The target is a bacterial glucosaminidase domain-containing protein: MFLHYDNGPETILDEALEFHKPDTMYYEEEFLLSEAPDDYLMEALEYYNVEHKNIVYAQAILETGHFRSKVCKEYNNLFGLYNSYKGDYYKFDHWSESVVAYLNYIQYRYKPPDDYYQFLIKIGYAEDPQYVEKLKNIVKRYG

The starting design is a 64-residue minibinder: QKTIEEQVSELKATIRELLEEIEKMGIENPAIENQKKLLKTGSTEEGVERLKRAVSILRVLFMP

Backbone model:
């Protein structure tokens, strides 16, 4: 596995460096190579520093029918992000792109520590008057 | 047919160009710093895939 036939990494400096958790990068970035958002979405939310990860995760569950919807599978769109210019949902090449789009179009208006459910109501995220109640139920189940 | 090294080099150049435009436009997004870290990606098949993803991620920031 190693860089070179090198007996030097046992020096005092390398001793500390050699035992860095070498696979931390695998956990933080493994989602970039995965086509399974249901297994890796929380990792992506952590990686991109998404606010209120549990609620945002619940939004993905609700919007995709637990990752089974056509928009999830064919558009890689986990949050039902709609492109009003095209009259269709945003289409992404990888589901992690929809996380970044969520930050760009939705969460940029959020000011911590405001209540996130009230924020979603204020911006009119969904037309369903029971949207927040549904999210709270999902958060209780998975959060 | 491009070699792995050529693909990595081209992808990194694209990432640098996108990052310059992002800065010029004043775009702010938590994902930007994560994509900068990928400029250290090595010339491997996995590295190419990671860099392609980084390019796609950065392009999301320019979607209307």
């Amino acid at each position: 596995m190693f860089l070179h036939y090198d007996n030097g990494p046992e020096t005092i400096l390398d001793e500390a460096l050699e035992f860095h958790k070498p696979d931390t990068m695998y956990y933080e970035e493994e989602f970039l190579l995965s086509e399974a958002p249901d297994d890796y979405l929380m990792e992506a939310l952590e990686y991109y520093n998404v606010e209120h990860k549990n609620i945002v995760y619940a939004q993905a569950i609700l919007e995709t029918g637990h990752f089974r919807s056509k928009v999830c599978k064919e558009y890689n769109n986990l949050f039902g992000l709609y492109n009003s210019y095209k009259g269709d949902y945003y289409k992404f090449d990888h589901w992690s792109e929809s996380v970044v789009a969520y930050l760009n179009y939705i969460q940029y208006r959020y000011k911590p520590p405001d209540d996130y459910y009230q924020f979603l109501i204020k911006i009119g995220y969904a037309e369903d008057p029971q949207y927040v109640e549904k999210l709270k139920n999902i958060v209780k189940r998975y959060g | 047919q491009k070699t792995i090294e050529e693909q990595v080099s081209e992808l990194k150049a694209t990432i640098r160009e996108l990052l310059e435009e992002i800065e010029k436009m004043g775009i702010e997004n938590p994902a930007i710093e994560n994509q900068k870290k990928l400029l250290k990606t090595g010339s491997t098949e996995e590295g190419v895939e990671r860099l392609k993803r980084a390019v796609s991620i950065l392009r999301v920031l320019f979607m209307p």

All structures and binding outcomes here are computer predictions, not measurements.

What happens with A31M, where the binder's Ala31, in helix 2, rests against target Tyr48 and Val100? The variant is predicted to bind far worse than the starting design, our first reference. No reliable pose emerges, possibly because the site has room only for a small side chain.

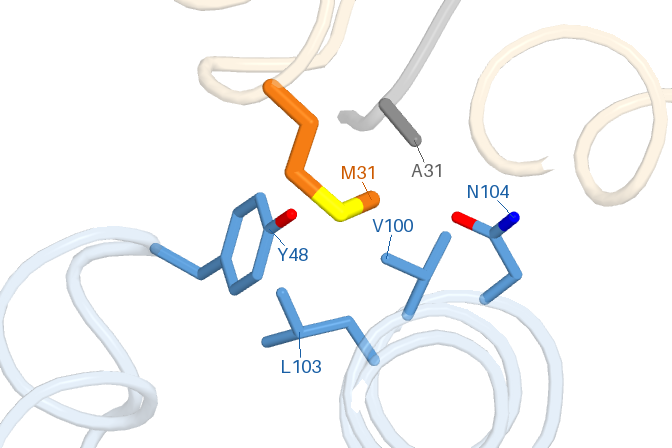
A31M near target Tyr48, Val100 and Leu103, with the old side chain gray, the new one orange and target residues blue. Only one of the repeated predictions is pictured each time, with dashes for its possible hydrogen bonds; a bond that most other predictions lack is treated as absent in the text.

How about V60H, on helix 3, where the binder's Val60 nestles among target Glu97, Val100 and Ala101? Predicted binding is much worse, and the binder's placement becomes uncertain. This patch probably suits a compact, nonpolar residue better than a polar ring.

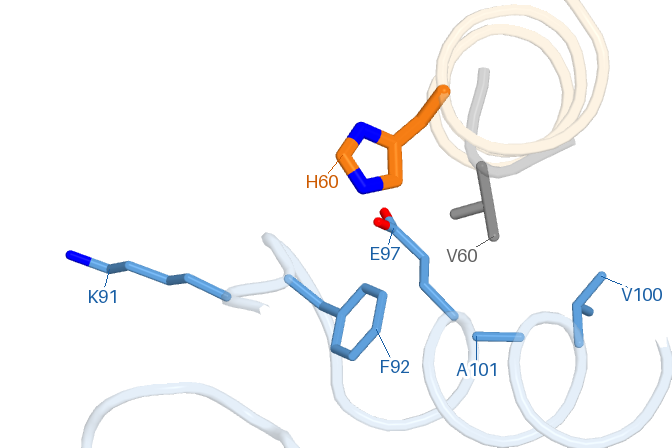
V60H beside target Phe92, Glu97, Val100 and Ala101.

Next door, the binder's Leu61 brushes target Val100 and Asn104, so what does L61G do? It is predicted to bind far worse, with no dependable pose. Such light contacts hardly explain the loss, though a flexible glycine may destabilize the end of helix 3.

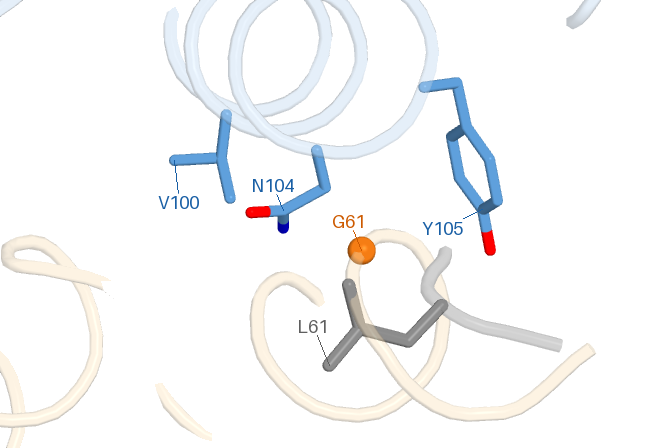
L61G with target Val100, Asn104 and Tyr105.

What if V60K puts a positive charge in place of the valine touching target Glu97, Val100 and Ala101? The variant is predicted to bind much worse. The binder shifts, and its Lys60 forms salt bridges with target Asp93 and Glu97, which apparently cannot make up for valine's close packing.

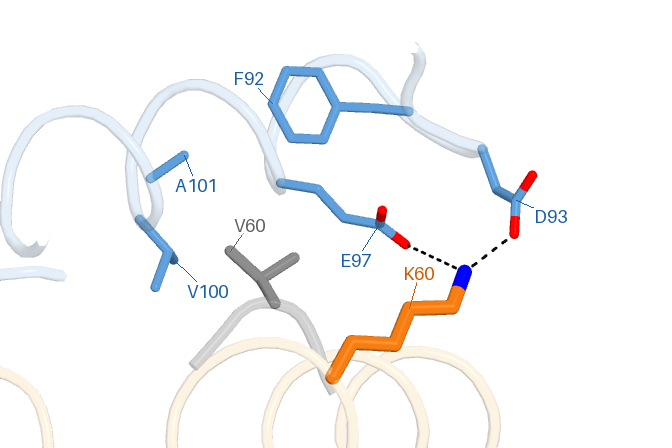
V60K among target Asp93, Glu97, Val100 and Ala101.

And R53H, where the binder's Arg53, in helix 3, lies against target Leu32 and His94 and hydrogen-bonds to the Leu32 backbone? The prediction is for far worse binding. In an altered pose, histidine retains only the packing against target Leu32, perhaps because it lacks arginine's reach.

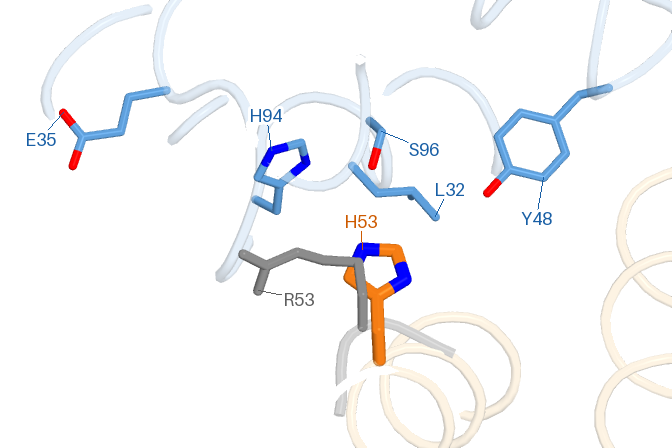
R53H near target Leu32, His94 and Ser96.

What comes of N34Y, given that the binder's Asn34, in helix 2, touches target Tyr47 and hydrogen-bonds to its backbone? This variant is predicted to bind better and becomes the reference. Tyr34 keeps both interactions and also meets target Tyr48, so added aromatic packing is a plausible cause. The pose moves too: binder Pro30 reaches target Tyr48, and binder Arg50 and Arg53 engage target Glu28, while binder Glu46 leaves target Leu33.

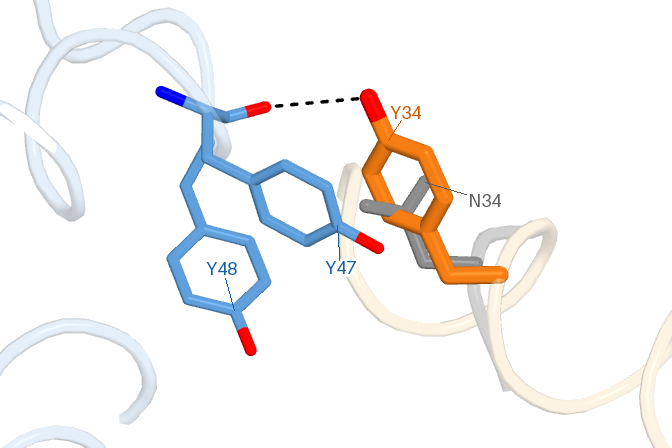
N34Y beside target Tyr47 and Tyr48.

With N34Y carried forward, how does A31I fare, replacing the alanine against target Tyr48 and Val100? It is predicted to bind much worse. Isoleucine touches both and adds target Leu103, but the binder moves and its Pro30 loses target Tyr48 and Leu103. As with methionine, extra bulk seems to prevent a close fit.

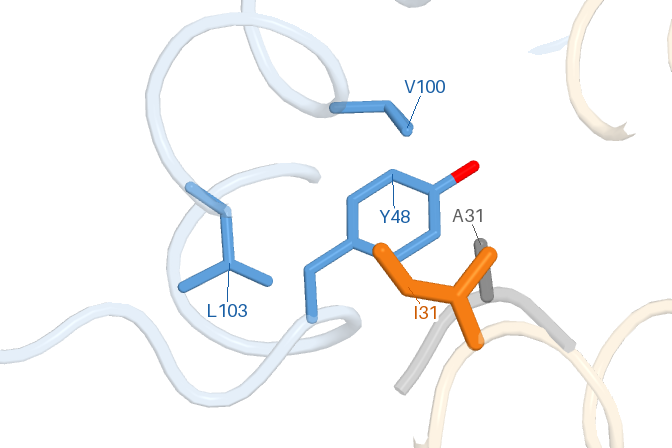
A31I with target Tyr48, Val100 and Leu103.

In the reference, the binder's Ser56, in helix 3, hydrogen-bonds to target Asp93 and Glu97, so what follows from S56A? Binding is predicted to be far worse. The pose changes, and alanine simply rests against target Glu97. Losing the hydroxyl that bonded to both carboxylates is the likely cost.

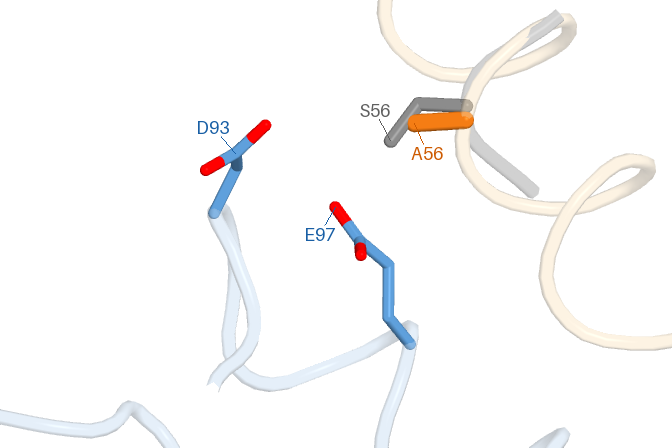
S56A beside target Asp93 and Glu97.

What about R50N, on the same helix, where the binder's Arg50 lies against target Glu28 and forms a salt bridge with it? The variant is predicted to bind much worse. Asparagine only grazes target Glu29, Leu32 and Leu33, and as the binder moves, its Arg53 also loses its bridge to Glu28. A short, neutral side chain probably cannot hold this acidic loop.

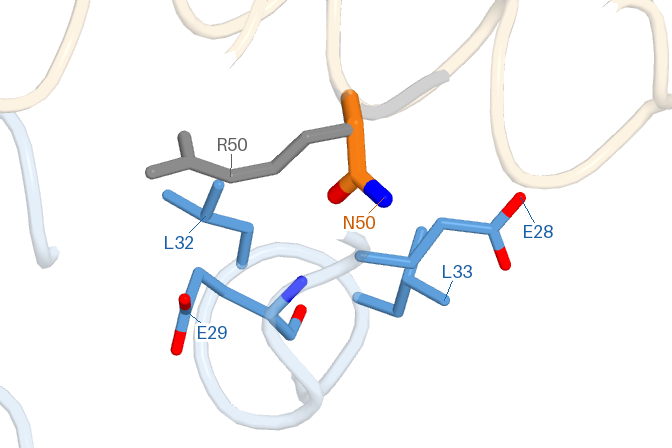
R50N near target Glu28, Glu29, Leu32 and Leu33, with the earlier binder superimposed on the new pose.

How does R50K do, exchanging that same partner of target Glu28 for another positive residue? It too is predicted to bind far worse than the reference. In a shifted pose, lysine pairs with target Glu29 and touches Leu33, while binder Arg53 again loses its bridge to Glu28. Arginine's length and broad guanidinium group may therefore matter beyond charge alone.

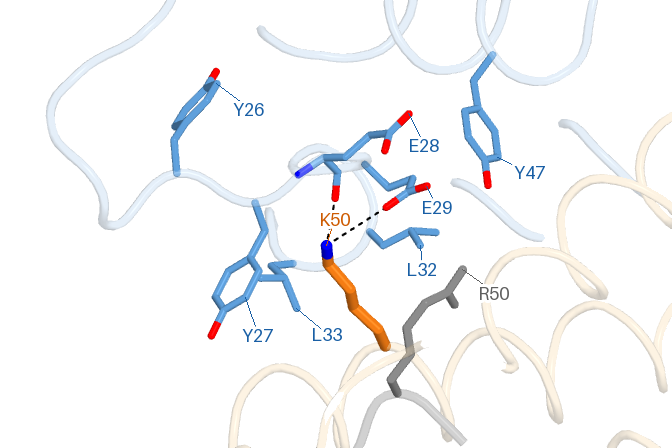
R50K among target Glu28, Glu29 and Leu33.

What does R53E do to the binder, whose Arg53 now forms a salt bridge with target Glu28? Much worse binding is predicted, without a trustworthy pose. Glutamate would face a like charge and, as with histidine, arginine's long positive side chain is gone, which may explain both results.

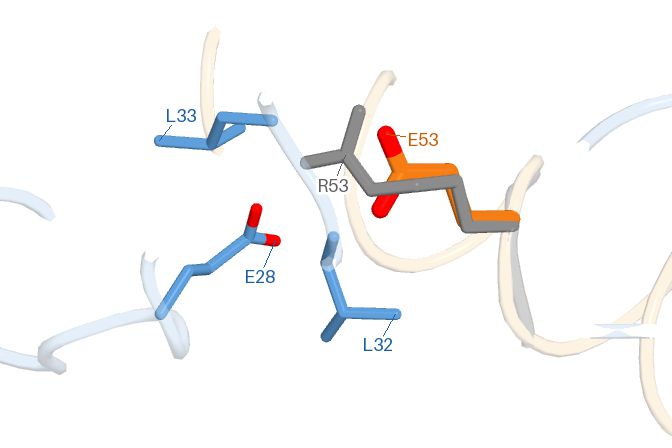
R53E superimposed on the reference pose, near target Glu28, Leu32 and Leu33.

And I27F, in a binder loop where Ile27 lightly touches target Asn104? This variant is predicted to bind far worse. Phenylalanine finds no lasting partner, and the binder shifts, losing the hydrogen bond from its Asn29 to the target's Val100 backbone and the bridge from its Arg53 to target Glu28. The harm may be indirect, through a reshaped loop.

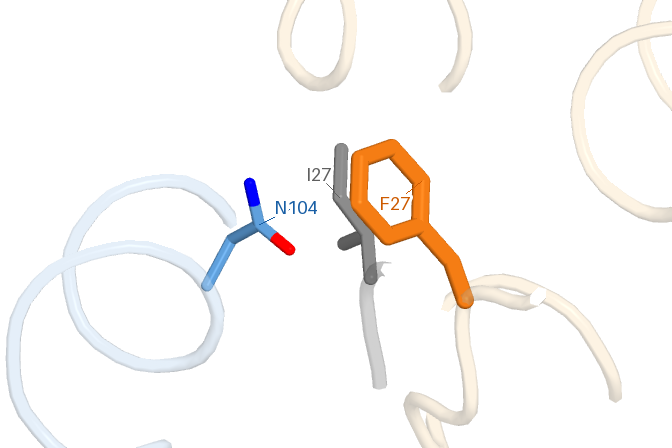
I27F beside target Asn104.

What if S56K offers target Asp93 and Glu97 a lysine in place of the serine that hydrogen-bonds to both? Predicted binding is much worse. Lysine lies against Asp93 and forms a salt bridge with it, but the pose changes and the bond to Glu97 disappears. A short hydroxyl seems to fit this acidic pair better than a long charged chain.

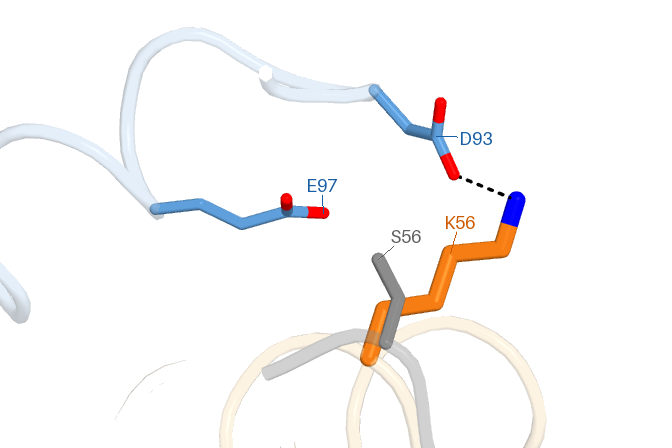
S56K with target Asp93 and Glu97.

How does M63W turn out, where Met63 in the binder's tail sits among target Tyr90, Phe92 and Tyr105? It is predicted to bind far worse. The backbone hydrogen bond to Tyr105 survives in a shifted pose, but the packing against all three rings is lost. Flexible methionine can probably settle where a large, rigid indole cannot.

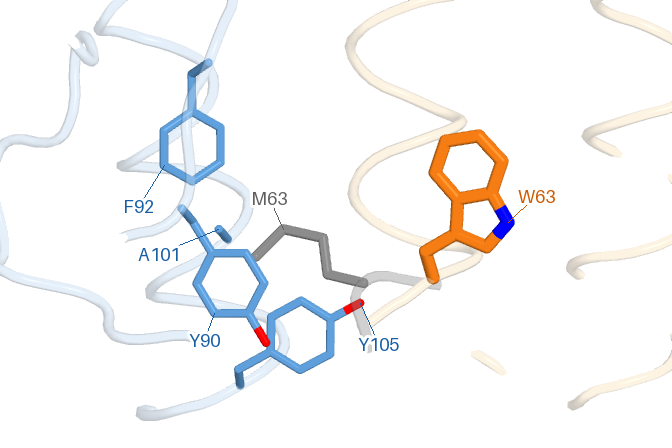
M63W among target Tyr90, Phe92, Ala101 and Tyr105.

What of S56L, which swaps the serine bonded to target Asp93 and Glu97 for leucine? The variant is predicted to bind much worse, and no convincing pose is found. Like alanine and lysine, leucine lacks the small hydroxyl this site appears to need.

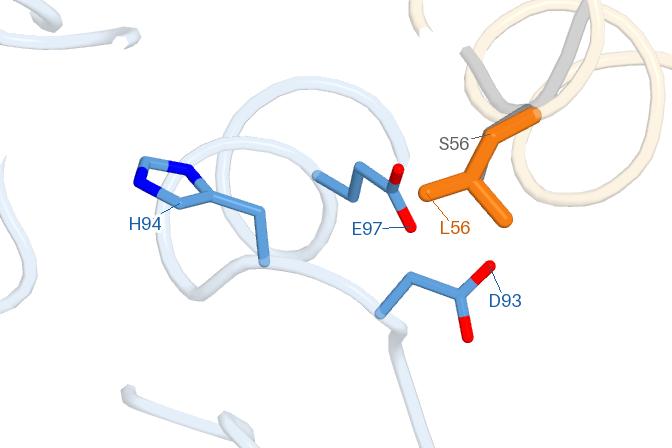
S56L superimposed on the reference pose, near target Asp93, His94 and Glu97.

What happens with T41N, in a binder loop where Thr41 just grazes target Asp23? It is predicted to bind better and becomes the reference. Asn41 lies against target Tyr26 and makes a backbone hydrogen bond to it, and the binder's Gly42 adds another. Asparagine may let the loop take a shape that presents its backbone to the target.

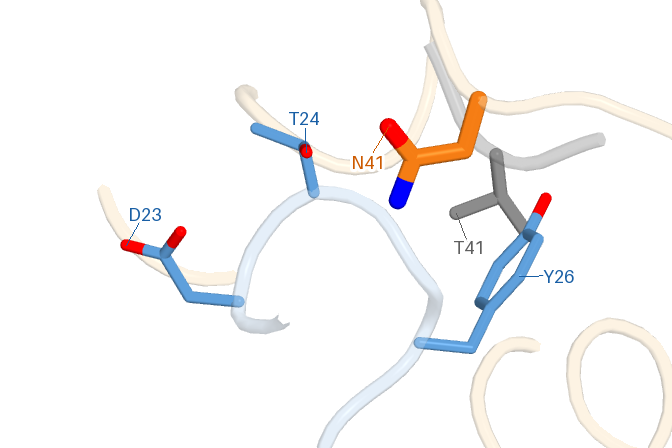
T41N near target Asp23, Thr24 and Tyr26.

The best design overall carries N34Y/T41N and is predicted to bind far better than the start, with a confidently modelled interface: QKTIEEQVSELKATIRELLEEIEKMGIENPAIEYQKKLLKNGSTEEGVERLKRAVSILRVLFMP

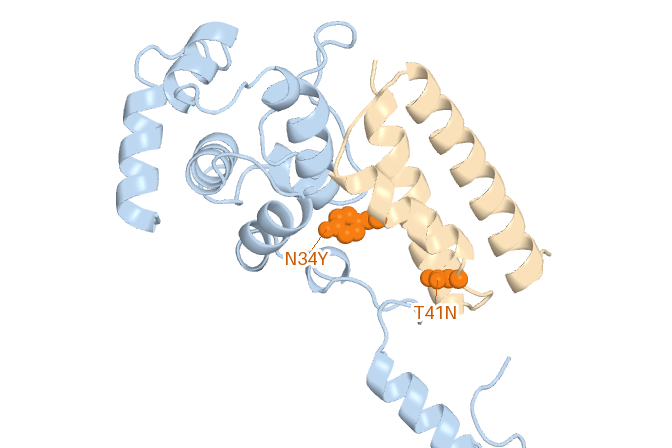
The final complex, with the target pale blue, the binder pale orange and the side chains changed by N34Y/T41N as orange spheres.

So what does this target want from a binder? On helix 2, the predictions favor a small Ala31 against target Tyr48 and Val100, Pro30 against target Tyr48 and Leu103, and an aromatic Tyr34 across target Tyr47 and Tyr48. In the following loop they favor Asn41, which joins Gly42 in backbone bonding to target Tyr26.

On helix 3, they favor the hydroxyl of Ser56 for target Asp93 and Glu97, a compact nonpolar Val60 against target Phe92, Val100 and Ala101, and Leu61 beside target Asn104. The binder's flexible Met63 fits among target Tyr90, Phe92 and Tyr105, while the surrounding backbone hydrogen-bonds to both tyrosines. Arginine is preferred at binder positions 50 and 53, although their salt bridges are not evident in the final complex, where Arg50 rests against target Tyr26 and Glu28.

The predictions argue against added bulk at binder positions 27, 31, 56 and 63, large polar residues at 60, and glycine at 61. They also caution against trading a snug fit for a new salt bridge: lysine finds an acidic partner at 50, 56 and 60, yet each of those variants is predicted to bind far worse.